# Substitutions in a minibinder designed against alpha-ribazole phosphatase

The target was alpha-ribazole phosphatase from Pseudonocardiaceae.

Target sequence: MRTYLVRHARTRLSASYRVNGDPSVPVALDDVGIKQCAQLSERALWLKAVNVCVTSRFARAAQTADLLLGDTKTVRKIDHRLDEIRYGDFEGCEWRTYGAWLGEHGPAAVPPGADESWLMAADRLLAGLGSCLAYPSPRLVVGHGILVSLVQALLDGVESLACDALPEAPYVSPIVLPDDVLAEVVDRGRKLTRQPGHQ

Starting binder sequence: MSEAAKKFLKYFTKEELKEIENNGELRIYAKYVIELFEAVIKQGDKEKLAKMNELVAKFSEALKKKDFDALDALYEEMQDVKQ

All structures and binding effects described here were predicted by computation, and none is an experimental finding.

## 1. Binder position 79

Against the starting design, the mutant with methionine in place of Gln79 won on predicted affinity and became the incumbent. In the binder's fifth helix, glutamine had hydrogen-bonded to the backbone of target Glu42 and rested against target Arg43. Methionine only grazed both, while binder Tyr75 gained contact with Arg43. A nonpolar side chain may have suited this spot by being cheaper to strip of water.

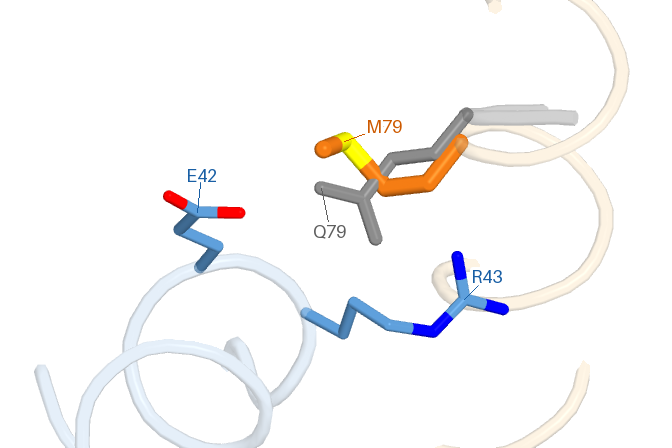
Methionine (orange) in place of Gln79 (gray), with target Glu42 and Arg43 (blue). Throughout, dashed lines are the polar contacts of just the one model drawn; a bond that most other predictions lack is treated as absent in the text.

## 2. Binder position 59

Predicted binding strength with lysine in place of Phe59 was far lower than for the incumbent. The phenylalanine, in the fourth helix, had lain against target Leu45, whereas the mutant could not be placed reliably on the target. A charged side chain was presumably a poor partner for leucine and may also have disturbed the binder's own packing.

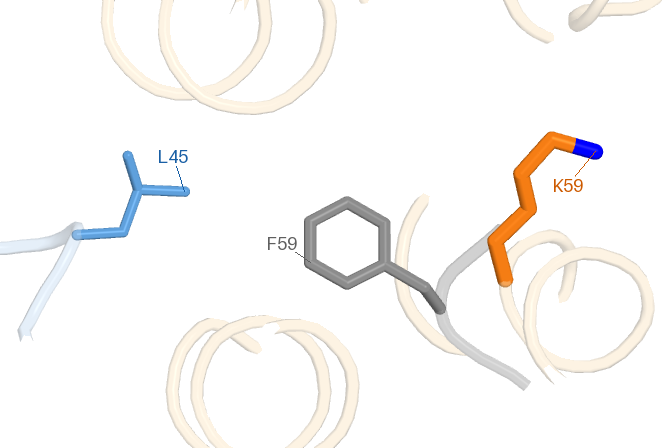
Lysine in place of Phe59, with target Leu45.

## 3. Binder position 25

With phenylalanine in place of Glu25, engagement with the target was predicted to be severely impaired. From the third helix, glutamate had formed a salt bridge with target Arg2 and touched target Pro138. The ring reached Pro138 and Ala49 on the target but could not pair with the arginine, and binder Glu76 lost its packing against target Arg43. The added nonpolar contact apparently did not repay the lost charge pair.

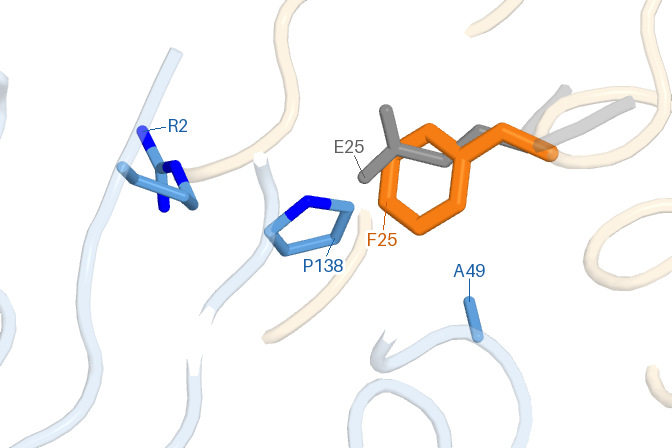
Phenylalanine in place of Glu25, with target Arg2, Ala49 and Pro138.

## 4. Binder positions 32 and 59

Judged against the incumbent, proline in place of Tyr32 and isoleucine in place of Phe59 together conferred greatly diminished predicted binding. Both original rings had met target Leu45, with Tyr32 also reaching target Lys48, and no dependable complex emerged without them. Proline may have distorted the third helix, and isoleucine may have been too short, but their effects could not be separated.

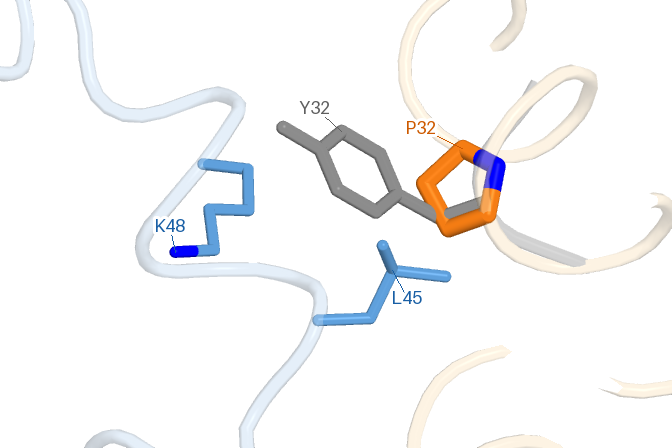
Proline in place of Tyr32, overlaid on the earlier design's pose, with target Leu45 and Lys48.

## 5. Binder positions 32 and 79

The mutant with histidine in place of Tyr32 and isoleucine in place of Met79 roughly tied with the incumbent on predicted affinity and was not kept. Histidine preserved the contacts with target Leu45 and Lys48, while isoleucine sat more firmly against target Arg43 than methionine had. A smaller ring therefore seemed tolerable at position 32, although opposing effects might have cancelled.

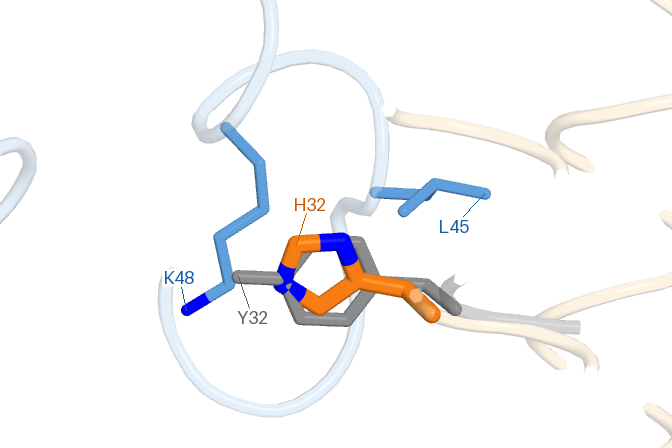
Histidine in place of Tyr32, with target Leu45 and Lys48.

## 6. Binder positions 25 and 72

Modelled binding strength with arginine in place of Glu25 and methionine in place of Asp72 fell far below that of the incumbent. Aspartate, in the fifth helix, had hydrogen-bonded to target Tyr4 and leaned on target Trp46. Methionine was ill equipped for that bond, and arginine put a positive charge where target Arg2 had found a negative one. Either could have explained why the mutant's position was left uncertain.

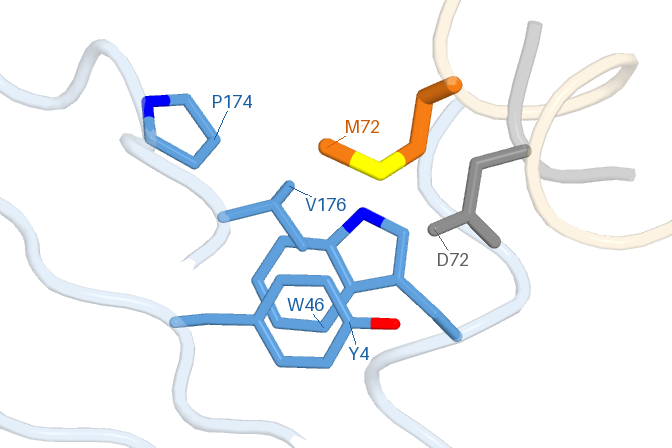
Methionine in place of Asp72, with target Tyr4, Trp46, Pro174 and Val176.

## 7. Binder position 68

When the binder took on leucine in place of Phe68, its predicted engagement was impaired. Both side chains lay against target Arg2 from the fifth helix, and binder Asp72 even gained a salt bridge with that arginine. The contacts alone thus did not explain the loss, though an aromatic face may have suited the flat, charged guanidinium group better than an aliphatic chain did.

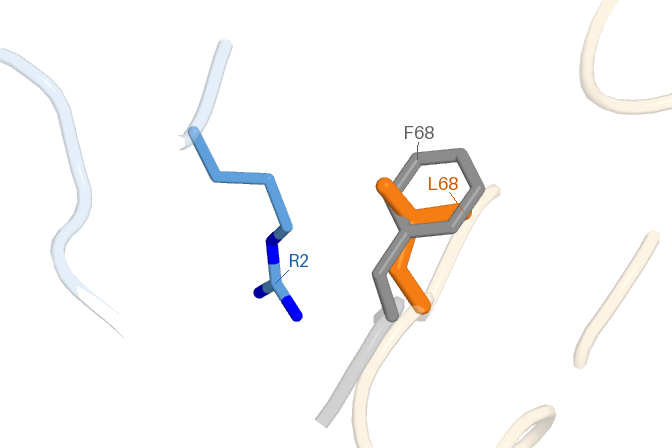
Leucine in place of Phe68, with target Arg2.

## 8. Binder position 79

Relative to the incumbent, glutamate in place of Met79 conferred diminished predicted binding. Like methionine, it only brushed target Glu42 and Arg43, and the backbone hydrogen bond from binder Glu76 to Arg43 disappeared. The new carboxylate formed no salt bridge with the arginine and may have been repelled by Glu42.

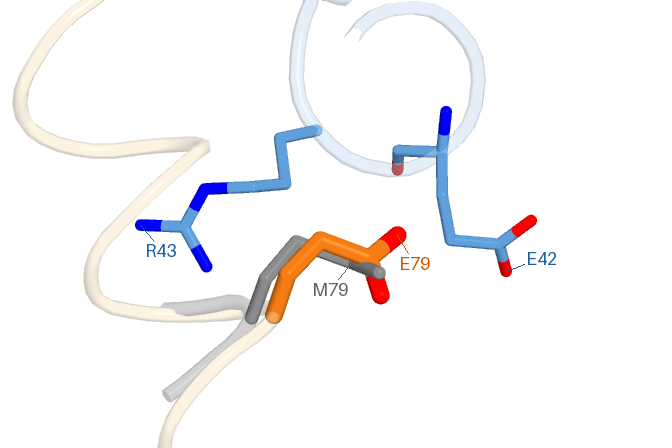
Glutamate in place of Met79, with target Glu42 and Arg43.

## 9. Binder position 59

Against the incumbent, the mutant with methionine in place of Phe59 lost heavily on predicted affinity. Where the ring had met target Leu45, methionine made no lasting contact with the target. Taken with the lysine and isoleucine mutants, this suggested that hydrophobicity was insufficient and that the position needed the bulk and rigidity of phenylalanine.

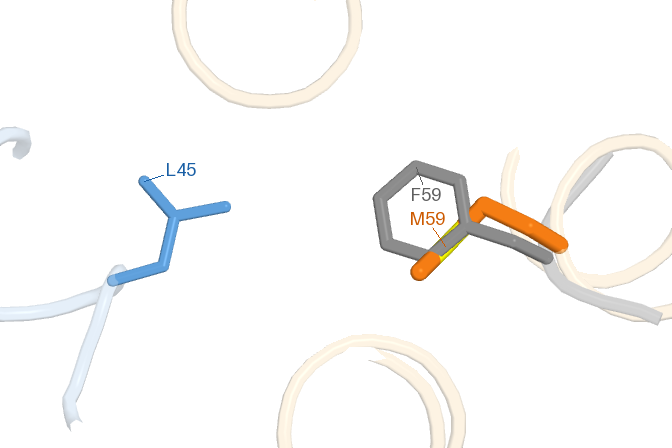
Methionine in place of Phe59, with target Leu45.

## 10. Binder position 75

Binding with leucine in place of Tyr75 was computed to be much weaker than for the incumbent. Tyrosine had reached from the fifth helix to both Arg43 and Leu45 of the target, and the mutant yielded no trustworthy binding arrangement. Leucine probably lacked the length and flat surface to serve both residues.

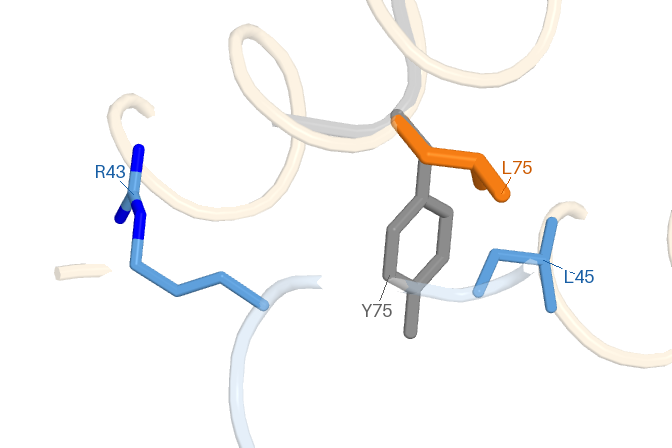
Leucine in place of Tyr75, overlaid on the earlier design's pose, with target Arg43 and Leu45.

## 11. Binder positions 28 and 79

With valine in place of Ile28 and isoleucine in place of Met79, predicted engagement was enhanced, and this mutant became the incumbent. Valine, in the third helix, kept the contacts with target Lys48 and Ala49, while Ile79, like methionine, only skimmed target Glu42 and Arg43. These unchanged contacts left the gain unexplained, and neither substitution was tested alone.

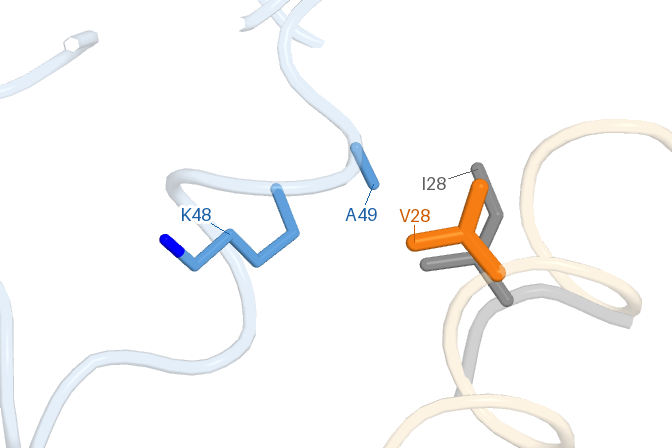
Valine in place of Ile28, with target Lys48 and Ala49.

## 12. Binder position 72

Judged against the incumbent, asparagine in place of Asp72 conferred improved predicted binding and was carried forward. It retained both the hydrogen bond to target Tyr4 and the contact with target Trp46. The gain may therefore have come from removing the charge, since a neutral amide of similar shape is easier to bury beside aromatic rings.

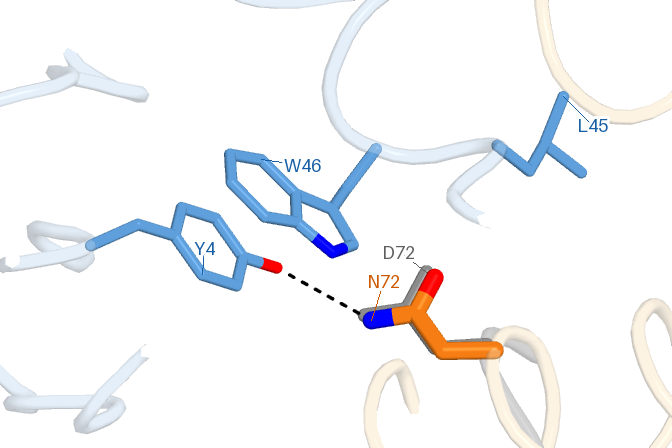
Asparagine in place of Asp72, with target Tyr4, Leu45 and Trp46.

## 13. Binder positions 25 and 29

The mutant with tyrosine in place of Glu25 and tryptophan in place of Tyr29 lost to the incumbent by a wide margin on predicted affinity. Tyr29, in the third helix, had covered target Leu45, Trp46 and Ala49, and the mutant found no convincing placement. Tryptophan may have crowded that patch, but removing the salt bridge to target Arg2 could have sufficed, as the earlier phenylalanine at position 25 suggested.

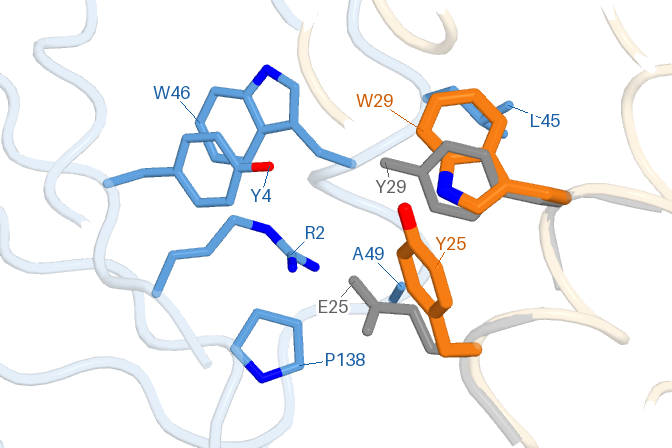
Tyrosine in place of Glu25 and tryptophan in place of Tyr29, overlaid on the earlier design's pose, with target Arg2, Tyr4, Leu45, Trp46, Ala49 and Pro138.

## 14. Binder position 79

Predicted binding strength with serine in place of Ile79 was lower than for the incumbent. By this stage isoleucine was resting against target Arg43, whereas serine scarcely reached it or target Glu42. With glutamine and glutamate also inferior to methionine, the position appeared to prefer a sizeable nonpolar side chain.

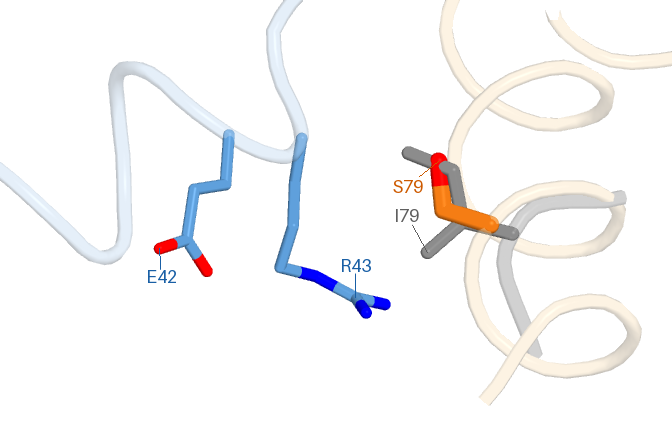
Serine in place of Ile79, with target Glu42 and Arg43.

## 15. Binder positions 28 and 29

With glutamine in place of Val28 and isoleucine in place of Tyr29, modelled engagement was sharply impaired. Glutamine made only glancing contact with target Lys48 and Ala49, and isoleucine kept target Leu45 but lost Trp46 and Ala49. The binder shifted, parting its Tyr32 from Leu45 and breaking the hydrogen bond between its Asn72 and target Tyr4. The original pair seemed to help seat the wider interface, though their separate shares were unknown.

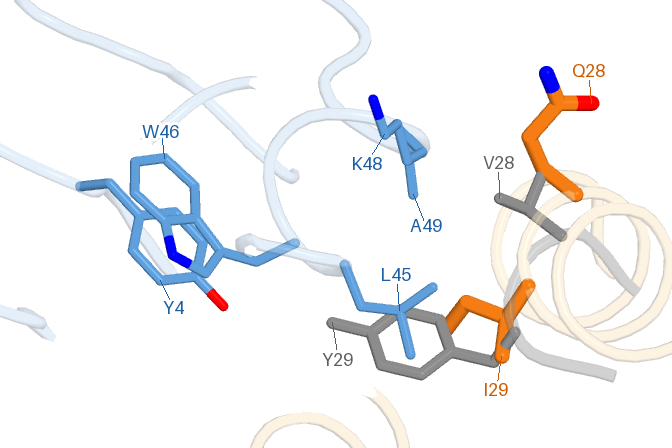
Glutamine in place of Val28 and isoleucine in place of Tyr29, with target Tyr4, Leu45, Trp46, Lys48 and Ala49.

## 16. Binder positions 25 and 32

Compared with the incumbent, glycine in place of Glu25 and arginine in place of Tyr32 conferred much poorer predicted binding. The complex could not be modelled with any assurance. Glycine removed the partner of target Arg2 and may have loosened the helix, while arginine exchanged the ring on target Leu45 for a positive charge near target Lys48. Both could have contributed.

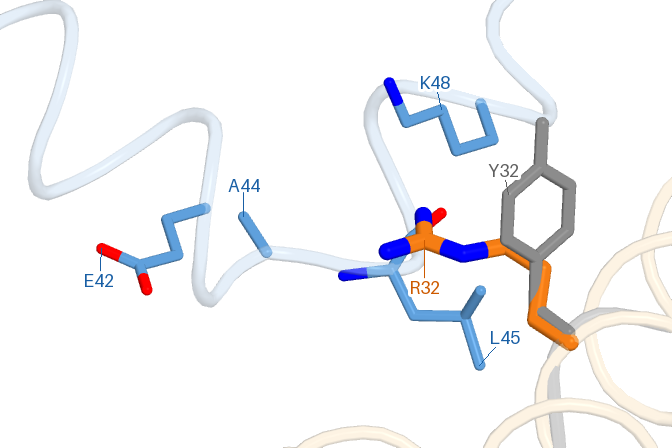
Arginine in place of Tyr32, overlaid on the earlier design's pose, with target Glu42, Ala44, Leu45 and Lys48.

## 17. Binder position 28

Against the incumbent, the mutant with glutamate in place of Val28 lost on predicted affinity. Glutamate still touched target Ala49, as binder Glu25 now did too, but it gave up contact with target Lys48 and formed no salt bridge there. The site probably favored nonpolar contact with the lysine's hydrocarbon stem over pairing with its charge.

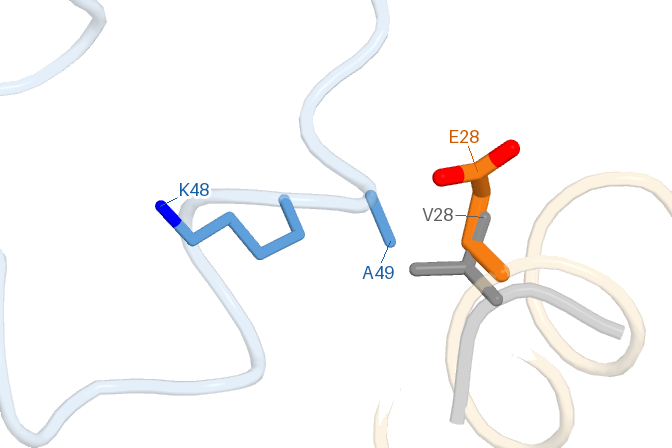
Glutamate in place of Val28, with target Lys48 and Ala49.

## 18. Binder position 25

Predicted binding strength with arginine in place of Glu25, this time alone, was far lower than for the incumbent. The binder adopted a different pose, in which arginine had left target Arg2 and Pro138 behind. It instead hydrogen-bonded to target Ser173 and the backbone of Ser173 and Pro174, and lay against target Ile175. Repulsion from Arg2 plausibly displaced it, and the new bonds did not compensate.

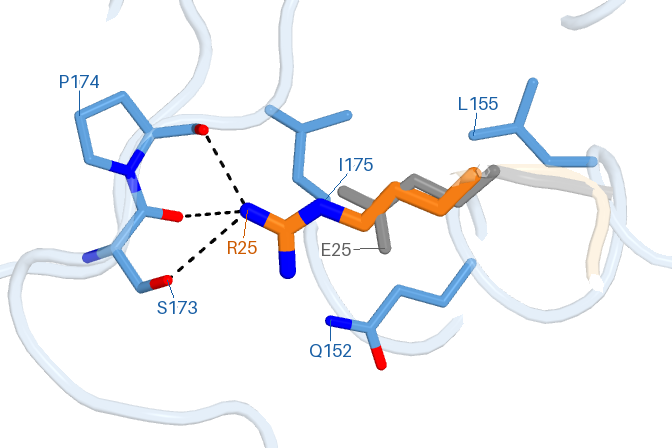
Arginine in place of Glu25, with the earlier binder overlaid on the new pose, and target Gln152, Leu155, Ser173, Pro174 and Ile175.

## The final design and the preferences of the target

The best design was the twelfth mutant, with valine in place of Ile28, asparagine in place of Asp72 and isoleucine in place of Gln79. It was predicted to bind far better than the starting design, and its interface was modelled with confidence.

Final binder sequence: MSEAAKKFLKYFTKEELKEIENNGELRVYAKYVIELFEAVIKQGDKEKLAKMNELVAKFSEALKKKDFDALNALYEEMIDVKQ

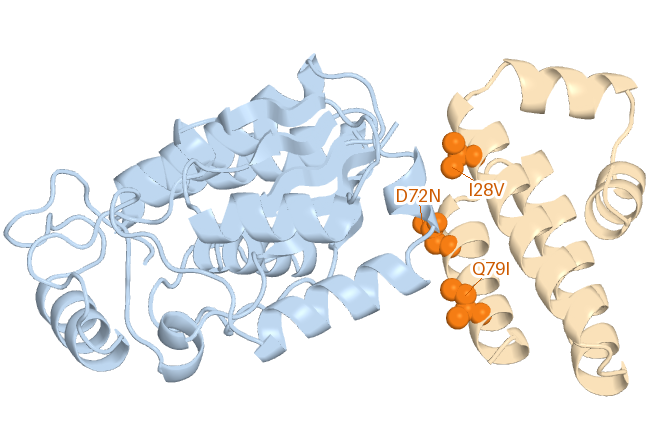
The final complex, with the target in pale blue, the binder in pale orange and the substituted side chains as orange spheres.

The predictions favored aromatic rings around the target's helical Leu45, supplied by binder Tyr29, Tyr32, Phe59 and Tyr75. The evidence was clearest at positions 59 and 75, since positions 29 and 32 were changed only in pairs, and histidine appeared acceptable at 32. On the target's strands, Arg2 was best served by binder Glu25 and Phe68, and Tyr4 by a neutral hydrogen-bonding partner, binder Asn72.

Nonpolar side chains were preferred at binder position 28, against target Lys48 and Ala49, and at position 79, beside target Arg43. In the final model, binder Glu76 and Asp80 formed salt bridges with Arg43 and binder Gln83 hydrogen-bonded to target Glu42, but these positions were never varied.

The predictions argued against removing or reversing the charge of binder Glu25, exchanging the interface rings for nonaromatic side chains, placing a polar residue at position 79, or adding an acid at 28 or 79 merely because a basic target residue lay nearby.